# Reshaping an antibody Fv against an archaeal DUF211 protein

The starting design was an antibody Fv laid across helices and loops of a DUF211 domain-containing protein from a Thermoproteota archaeon.

Target: MLLGLSSNSKEDSNKKISITRLVFDVVKPHKPDIVELSEAIAKLNGVKRVDIDVKDYDSNIERLRLVTVGDSLDLEIIKKTIKEYGGNVASLDGVSTLGESEEEK

Starting Fv: VH: EVQLLESGGGLVRPGGSLRLSCAASEFTIEDYLMVWVRQAPGKGLEWVSAIPAVLSSTYYADSVKSRFTISRDNSKNTLYLQMNSLRAEDTAVYYCARRDASGSLSFDLWGRGTLVTVSS VL: QSVLTQPPSVSAAPGQKVAVSCSGSSSNIGGSFVSWYQQLPGTAPKLLIYDSNKRPSGIPDRFSGSKSGTSATLGITGLQTGDEADYYCGTTGSSAGSLVFGGGTRLTVL

Modelled complex:
């Protein structure tokens, strides 16, 4: 309990934590288009697949379900990229996390 | 104060080179998409180049592709534009500008500009 | 050669109102938000309107913007001599990192 304060705690032994999937609800203007957005996210370190589906739209705005899949995904970098494309993350709707040691892959 | 300041302009002959600098104060340039926009004397604004905050990709107007290179040095909080093979039509005031990070896709901060004159 | 078309000049007397138009296409204005920039004589551009109709902090409400179809309009009411400037519309170009600007409109306050 005392060490459970997590003051400067790190997982520096044999245990790794990796975010492998993130699902975003995103609102953005029609341009830049979702093809450019998907390509931009796919170029980020650790990203292996990007799926974007337009769920609803009007004359100015589209609402997206945006799924990223990969290894050691960086939530902040992905959100920043979405913002560079005019998107705002309305919610984070899904997360998958893997806890593996390097030896037990 | 939050500001951008361009430097490095001057008189250069056709075929020459210049490197423009754009120093940022009181914000971290790495966090923003940055652009160069130029304005020939008596003319309108023309986008030149962009460098995103996150991606390594860079963007150029067709009129400057292969001749100009945008870059930044995050340790110096400075944006650069390397201009090679300069032509008379590159004569302009060059502004750097910052794109708003809130997702609006607008440029909320501009430098004062630096003049580049390409003349024989 | 501007992708976005603006009238070269407009004028009105102090206290009057004026509109500055910006015409584009479905590939730019029709699918994007529009920004407006004010450039006072001898100065750098300054953001005046973003997201087609919103004002940054410090911009008075006599400046307004609207967008319909492939056109955008900047409205200025209660004209002051200090509003004499060049006004540019801008929007995202063909790629995420590119911009297109209108050719600019010179406002004269007579």
């Amino acid at each position: 309990m005392l060490l459970g304060l997590s003051s400067n705690s790190k997982e520096d032994s044999n245990k790794k934590i990796s975010i492998t999937r993130l699902v975003f609800d995103v609102v953005k203007p029609h341009k830049p288009d979702i093809v450019e957005l998907s390509e931009a996210i796919a170029k980020l370190n650790g990203v292996k697949r990007v799926d974007i589906d337009v769920k609803d739209y009007d004359s100015n705005i589209e609402r997206l379900r945006l799924v990223t899949v990969g290894d050691s995904l960086d939530l902040e970098i992905i959100k920043k990229t979405i913002k560079e494309y005019g998107g705002n993350v309305a919610s984070l709707d899904g997360v998958s996390t893997l806890g593996e040691s390097e030896e037990e892959k | 104060e939050v500001q951008l300041l361009e430097s490095g302009g001057g008189l250069v002959r056709p075929g020459g080179s210049l490197r423009l600098s754009c120093a940022a104060s009181e914000f971290t340039i790495e966090d923003y998409l940055m652009v160069w926009v130029r304005q020939a004397p008596g003319k309108g604004l023309e986008w030149v180049s962009a460098i995103p905050a996150v991606l390594s990709s860079t963007y150029y107007a067709d009129s400057v592709k292969s001749r100009f290179t945008i870059s930044r040095d995050n340790s110096k909080n400075t944006l650069y534009l390397q201009m090679n093979s300069l032509r008379a039509e590159d004569t302009a005031v060059y502004y750097c500008a910052r794109r708003d990070a809130s997702g609006s896709l607008s440029f909320d901060l501009w430098g004062r500009g630096t003049l580049v004159t390409v003349s024989s | 050669q501007s992708v976005l078309t603006q009238p070269p000049s407009v004028s009105a007397a102090p206290g009057q109102k004026v509109a500055v138009s910006c015409s584009g296409s479905s590939s730019n204005i029709g699918g994007s938000f529009v920004s407006w920039y004010q450039q006072l004589p001898g100065t750098a551009p300054k953001l005046l309107i973003y997201d087609s109709n919103k004002r940054p902090s410090g911009i008075p409400d006599r400046f307004s913007g609207s967008k319909s179809g492939t056109s955008a309009t900047l409205g200025i009411t209660g004209l002051q001599t200090g509003d004499e400037a060049d006004y540019y519309c801008g929007t995202t170009g063909s790629s995420a990192g590119s911009l297109v600007f209108g050719g600019g409109t010179r406002l004269t306050v007579l």

Numbering is sequential along each chain, and residues without a VH or VL prefix belong to the target. All structures and binding outcomes were computed rather than measured.

The heavy chain sat against the helix bearing Lys80 and Glu84. VH Asp31 formed a salt bridge with Lys80, the backbones of VH Ala53 and VH Val54 hydrogen-bonded to Glu84, and VH Arg99 bonded to the Glu84 main chain. VH Leu55 rested on Ala40, and VH Leu105 on Gly86.

On the light-chain side, VL Gly31 paired backbones with Lys31, and VL Phe33 lay against Pro29 and Ile61. VL Ala96 nestled by Pro32 and Tyr85, its backbone bonded to Glu36. Each mutant was made from and compared with the incumbent, the best design so far.

## VH Pro52 to Tyr and VH Ala101 to His

The thing to know about VH Pro52 to Tyr with VH Ala101 to His is that the pair strengthened the predicted interaction. The proline, in CDR-H2, had only grazed Glu84, whereas the tyrosine spread its ring over Glu84 and Tyr85. In CDR-H3, the histidine turned a faint contact with Lys83 into a backbone hydrogen bond.

VH Tyr59 also gained a hydrogen bond to Tyr85 and VH Leu55 reached Lys43, though VH Leu105 left Gly86. Fuller coverage of the helix probably helped, but neither substitution can take sole credit. Both were carried forward.

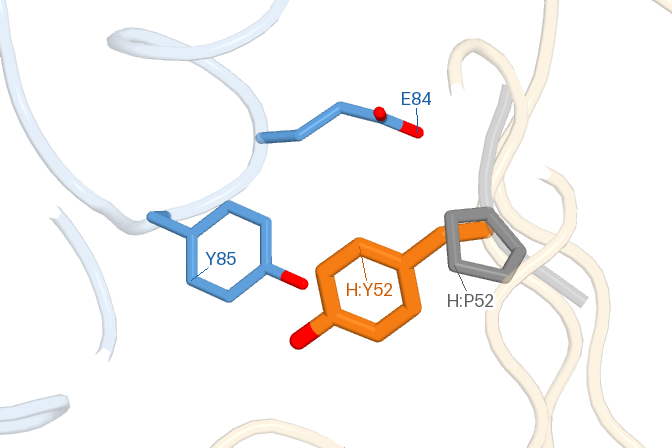
VH Pro52 to Tyr beside Glu84 and Tyr85, with the old side chain gray, the new one orange and target residues blue. Each close-up shows one of several predicted models, with close polar atoms joined by dashes; only those that persist from model to model count as bonds in the text.

## VH Val54 to Ala

Taken on its own, VH Val54 to Ala appeared to disfavor binding heavily in the model, and no reliable pose emerged. This CDR-H2 valine had leaned on Lys80 while its backbone bonded to Glu84. Alanine has the same backbone groups, so I suspect the missing methyls had been needed to seat the loop against the lysine's aliphatic stem.

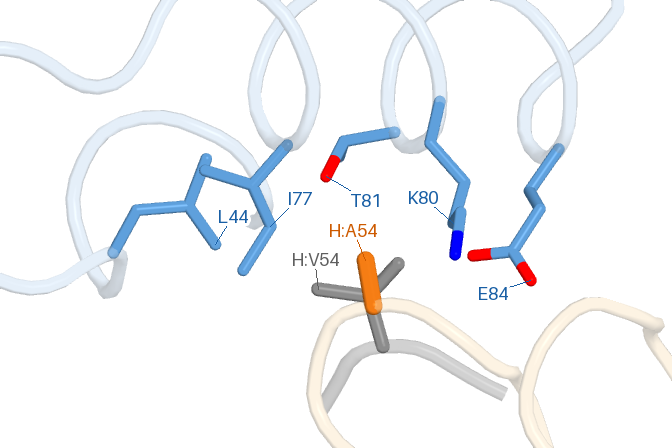
VH Val54 to Ala, with Leu44, Ile77, Lys80, Thr81 and Glu84.

## VH Gly103 to Tyr

With VH Gly103 to Tyr built in, the target was predicted to find the Fv a tighter partner. The CDR-H3 glycine had made no lasting contact, but the tyrosine covered Val27, Lys28, Pro29 and Asn88. A broad ring with a polar tip plausibly suited this mixed patch of strand and loop. VL Phe33 also picked up Asn60, while VH Arg99 lost its packing against Glu84. The mutant became the incumbent.

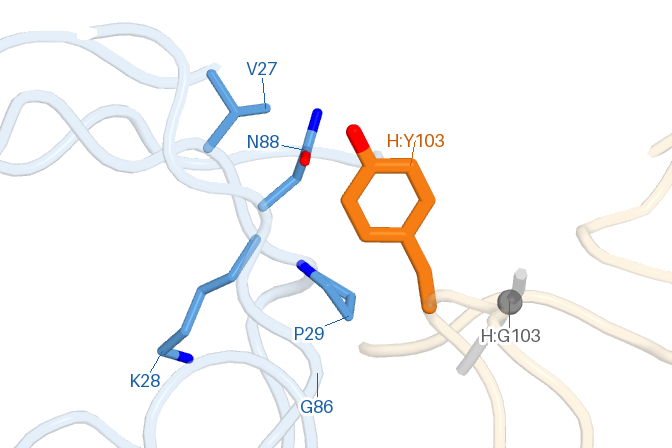
VH Gly103 to Tyr, with the old binder laid onto the new pose, near Val27, Lys28, Pro29, Gly86 and Asn88.

## VH Arg99 to Gly and VL Thr92 to Ser

When VH Arg99 went to Gly and VL Thr92 to Ser, predicted affinity fell steeply, and the complex could not be placed with confidence. The arginine had bonded to the Glu84 backbone, while the CDR-L3 threonine had merely brushed Lys31. Removing a long side chain and loosening the base of CDR-H3 seems the likelier cause, although the pairing left that unproven.

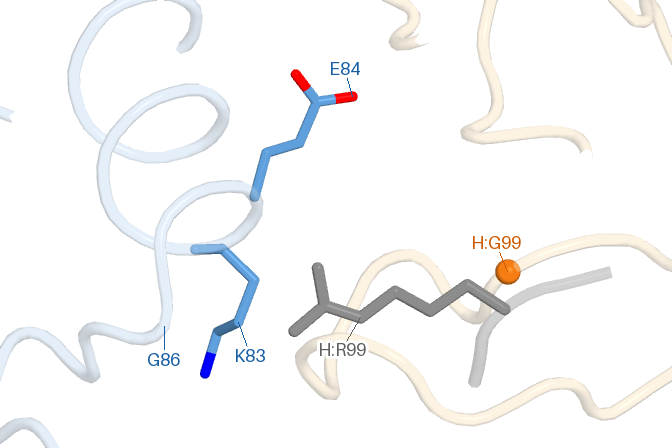
VH Arg99 to Gly, with Lys83, Glu84 and Gly86.

## VH Leu33 to Ile

VH Leu33 to Ile rendered the Fv a stronger predicted binder. The CDR-H1 leucine had hardly met Glu84, but its isomer settled against it, and VH Val54 now packed there too. VH Tyr103 gave up Lys28. With size and hydrophobicity unchanged, the shifted branch point presumably fitted the glutamate better. The isoleucine was kept.

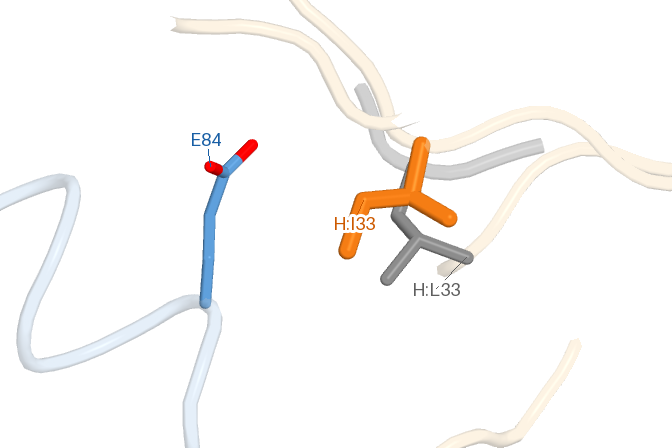
VH Leu33 to Ile beside Glu84.

## VL Gly93 to Lys and VL Ala96 to Phe

The mutant combining VL Gly93 to Lys and VL Ala96 to Phe was predicted to engage the target far less strongly than the incumbent, and yielded no dependable pose. Both sites lay in CDR-L3. The glycine had skimmed Lys31, so a lysine there could have brought like charges together. The alanine had fitted among Pro32, Glu36 and Tyr85, where a phenyl ring may have lacked room.

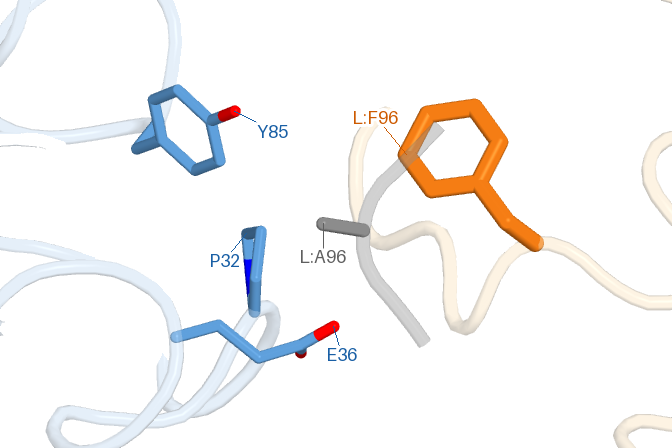
VL Ala96 to Phe, laid onto the earlier design's pose, with Pro32, Glu36 and Tyr85.

## VL Ala96 to Asn

VL Ala96 to Asn weakened the predicted interaction. The asparagine still touched Glu36, but lost the alanine's backbone hydrogen bond to it and the packing on Pro32 and Tyr85. Even a modestly larger, polar group apparently unseated the loop from a niche that suited a methyl.

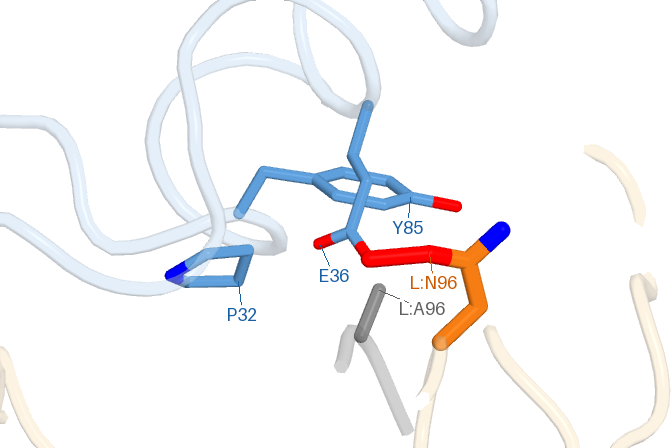
VL Ala96 to Asn among Pro32, Glu36 and Tyr85.

## VL Phe33 to Arg and VL Ala96 to Leu

Taken together, VL Phe33 to Arg and VL Ala96 to Leu appeared strongly unfavorable for computed binding, with no credible docking. The first replaced a CDR-L1 ring lying on Pro29 with a flexible cation. The second again enlarged the residue wedged by Pro32, Glu36 and Tyr85. Either could have been responsible.

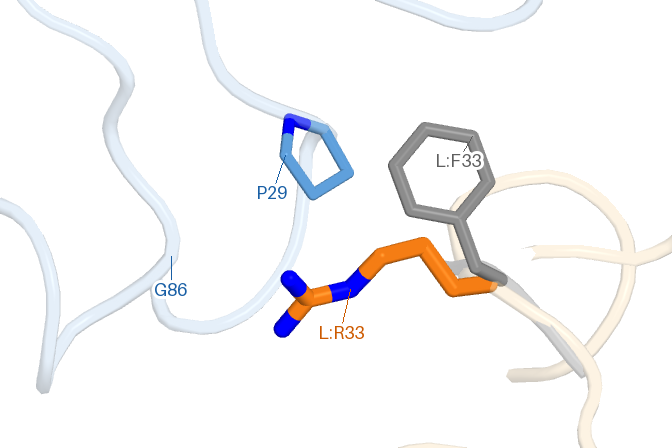
VL Phe33 to Arg, laid onto the earlier design's pose, with Pro29 and Gly86.

## VH Tyr52 to Asn and VH Leu55 to Val

Given VH Tyr52 to Asn and VH Leu55 to Val, the Fv was expected to be a much looser partner, and its pose became uncertain. The tyrosine had covered Glu84 and Tyr85, and the leucine had reached Ala40, Lys43 and Leu44. Shortening both probably stripped too much nonpolar surface from CDR-H2.

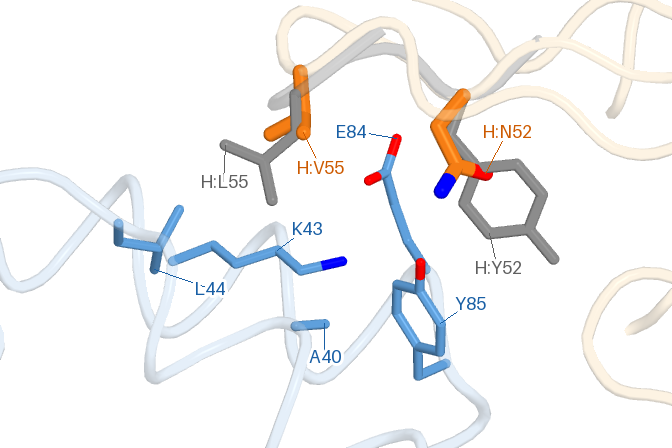
VH Leu55 to Val and VH Tyr52 to Asn, laid onto the earlier design's pose, with Ala40, Lys43, Leu44, Glu84 and Tyr85.

## VH Leu105 to Pro

The next substitution was VH Leu105 to Pro, and predicted affinity held about steady. Neither residue kept a persistent contact from this CDR-H3 position. VH Arg99 lost its hydrogen bond to the Glu84 backbone at no evident net cost, so that bond alone may not explain the arginine's role. The incumbent stayed.

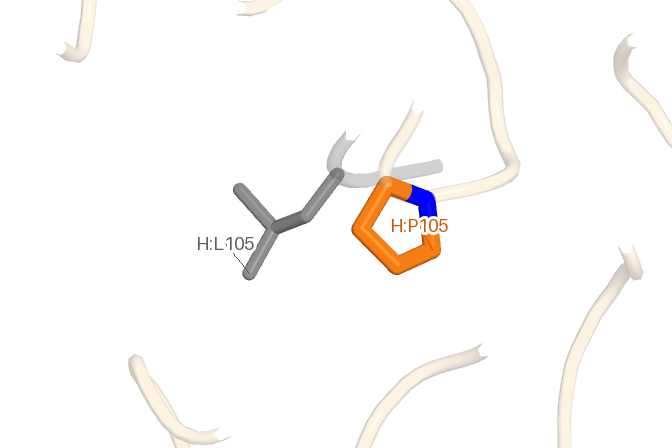
VH Leu105 to Pro, with no target residue close enough to draw.

## VH Ala53 to Gly and VH His101 to Lys

VH Ala53 to Gly with VH His101 to Lys made the Fv a far weaker predicted binder. The glycine preserved the backbone bond to Glu84, but the lysine lost the histidine's bond to Lys83 and scarcely reached that residue. VL Ala96 also lost its bond to Glu36. Repulsion between the lysines and a floppier CDR-H2 were both plausible causes.

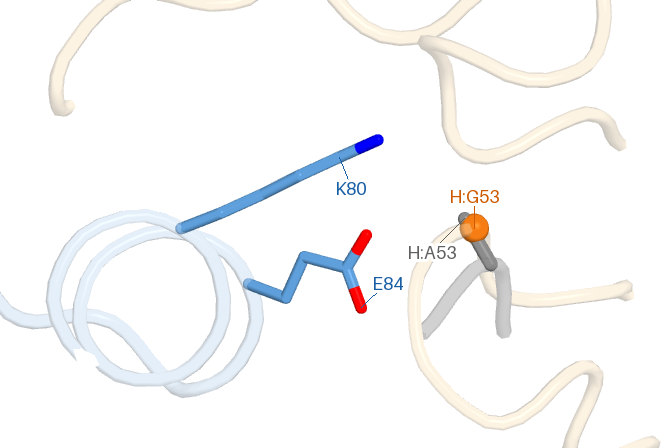
VH Ala53 to Gly beside Lys80 and Glu84.

## VL Ser32 to Leu

The VL Ser32 to Leu mutant engaged the target much less strongly than the incumbent in the prediction. The CDR-L1 serine had only brushed Pro29, whereas the leucine packed against Lys31. The contacts did not explain the loss, a reminder that extra contact need not mean a better fit.

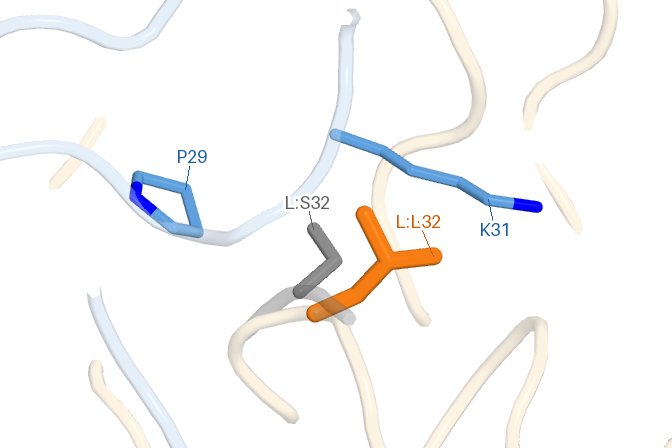
VL Ser32 to Leu near Pro29 and Lys31.

## VH Tyr52 to Trp and VH Tyr103 to His

VH Tyr52 to Trp combined with VH Tyr103 to His sharply weakened the modelled interaction and left no trustworthy pose. VH Tyr52 had covered Glu84 and Tyr85, while VH Tyr103, in this incumbent, both touched and hydrogen-bonded to Asn88. The indole may have been too wide or the imidazole too short. Keeping both positions aromatic was evidently not enough.

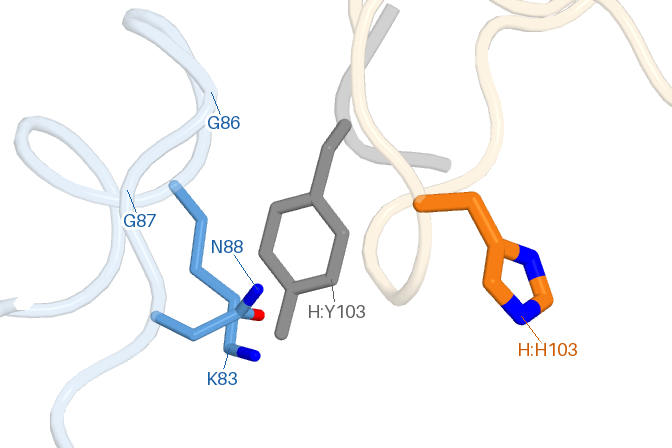
VH Tyr103 to His, with Lys83, Gly86, Gly87 and Asn88.

## VH Leu55 to Phe

By itself, VH Leu55 to Phe appeared to disfavor predicted binding severely, and the Fv found no well-defined placement. The leucine had fitted against Ala40, Lys43 and Leu44. Phenylalanine is also hydrophobic, so its larger, rigid ring was probably the wrong shape for that patch.

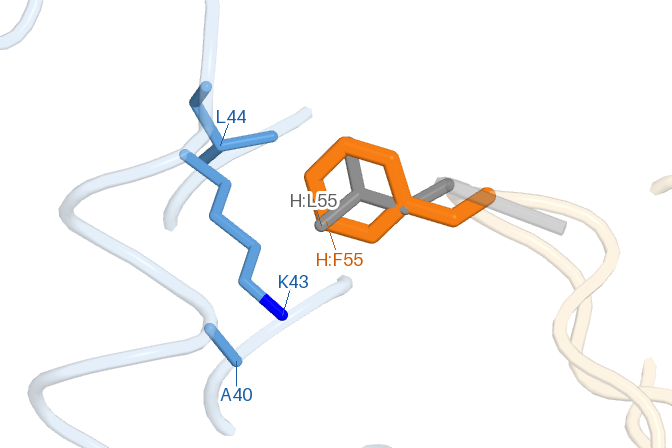
VH Leu55 to Phe against Ala40, Lys43 and Leu44.

## VL Gly31 to Ser and VL Thr92 to Gln

With VL Gly31 to Ser and VL Thr92 to Gln installed, the Fv was predicted to be a tighter partner. The serine kept the glycine's main-chain bonding with His30 and Lys31 and added packing on Lys31. The glutamine reached Lys31 and Pro32, where the threonine had held no stable contact. Neutral polar side chains seemed to suit this lysine-bearing loop, though their separate shares were unknown. Both entered the incumbent.

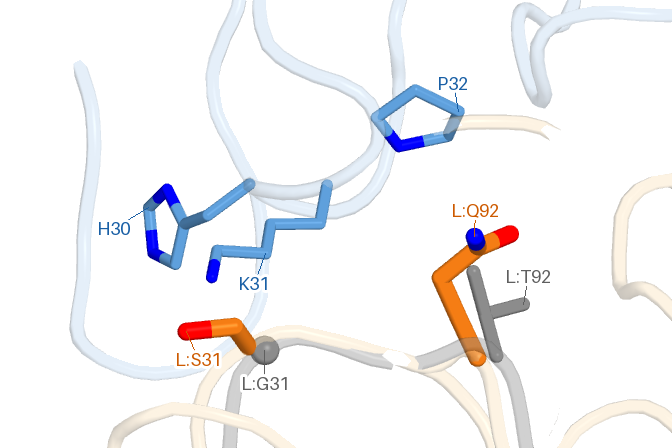
VL Gly31 to Ser and VL Thr92 to Gln beside His30, Lys31 and Pro32.

## VH Leu105 to Pro in the new background

VH Leu105 to Pro was tried again, and this time predicted affinity rose. The position still made no lasting target contact. However, VH Tyr103 traded its hydrogen bond to Asn88 for packing on Val27 and Lys28, and VL Phe33 regained Asn60. The proline may have shaped CDR-H3 indirectly, in a way that paid off only alongside the altered light chain. It was carried forward.

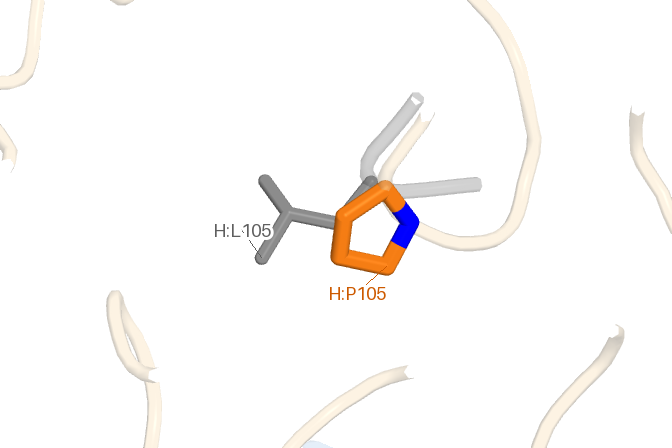
VH Leu105 to Pro, with no target residue near enough to be shown.

## VH Ser104 to Tyr and VL Phe33 to Trp

VH Ser104 to Tyr with VL Phe33 to Trp rendered the Fv a weaker predicted binder. The new CDR-H3 tyrosine lay on Pro29, which the serine had only grazed, but the tryptophan kept just Asn60, losing the phenylalanine's hold on Pro29 and Ile61. VH Tyr103 left Val27 and Lys28, and the salt bridge from VH Asp31 to Lys80 broke. The enlarged side chains may have crowded the region around Pro29.

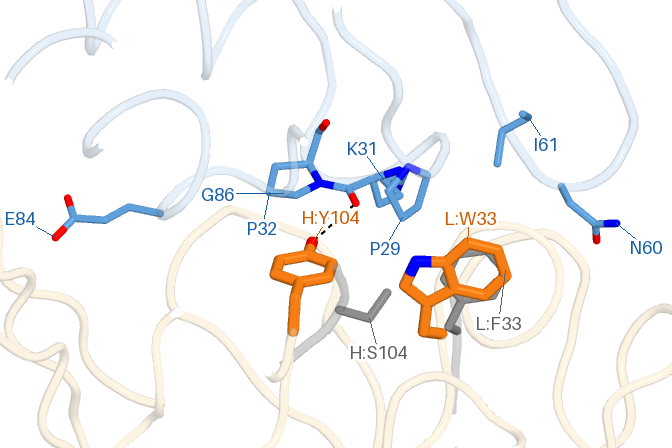
VL Phe33 to Trp and VH Ser104 to Tyr, with Pro29, Lys31, Pro32, Asn60, Ile61, Glu84 and Gly86.

## VH Ala53 to Gly

The mutant carrying only VH Ala53 to Gly was computed to engage the target far less strongly than the incumbent, with no convincing pose. The alanine had bonded to Glu84 through its backbone, as glycine also could in the earlier double mutant. Its methyl therefore probably mattered by restraining CDR-H2, and its removal may have contributed to that earlier loss too.

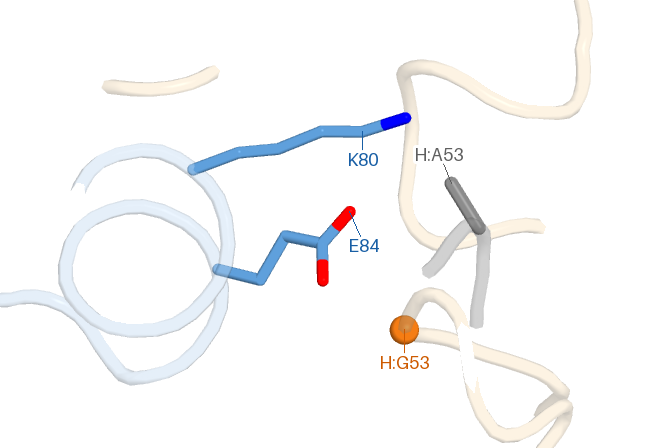
VH Ala53 to Gly with Lys80 and Glu84.

## The final design and what the target wants

The best design overall carried VH Leu33 to Ile, Pro52 to Tyr, Ala101 to His, Gly103 to Tyr and Leu105 to Pro, plus VL Gly31 to Ser and Thr92 to Gln. Its interface was confidently modelled, and its predicted binding was far better than at the start.

Final Fv: VH: EVQLLESGGGLVRPGGSLRLSCAASEFTIEDYIMVWVRQAPGKGLEWVSAIYAVLSSTYYADSVKSRFTISRDNSKNTLYLQMNSLRAEDTAVYYCARRDHSYSPSFDLWGRGTLVTVSS VL: QSVLTQPPSVSAAPGQKVAVSCSGSSSNIGSSFVSWYQQLPGTAPKLLIYDSNKRPSGIPDRFSGSKSGTSATLGITGLQTGDEADYYCGTQGSSAGSLVFGGGTRLTVL

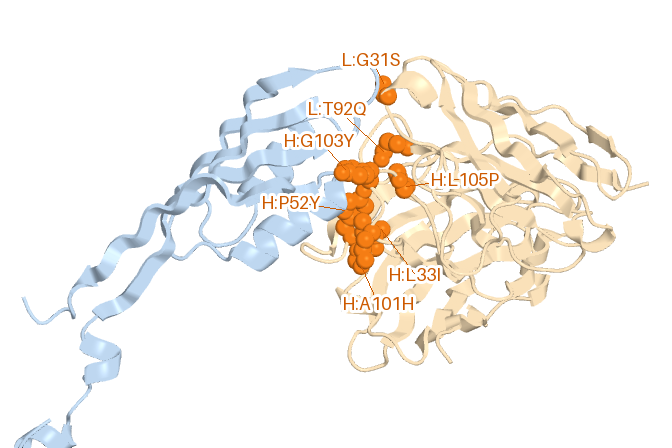
The final complex, with the target pale blue, the binder pale orange and side chains that differ from the start as orange spheres.

The predictions favored a close-fitting collar around Glu84: branched aliphatic residues at VH Ile33 and VH Val54, a ring at VH Tyr52, and backbone hydrogen bonds from VH Ala53 and VH Val54. Around it, the favored design kept acidic VH Asp31 on Lys80, VH Tyr59 bonded to Tyr85, VH Arg99 on the Glu84 backbone, VH His101 at Lys83, and aliphatic VH Leu55 against Lys43 and Leu44.

Across Val27 to Pro32, they favored the aromatic VH Tyr103 and VL Phe33, the neutral polar pair VL Ser31 and VL Gln92, and a small VL Ala96 beside Glu36. VH Pro105 helped only in the later background.

They argued against trimming VH Ala53 or VH Val54 and against enlarging VH Leu55, VL Ser32 or VL Ala96. Less certainly, since these came only in pairs, they disfavored tryptophan in place of the existing rings and new positive charges near the target's lysines.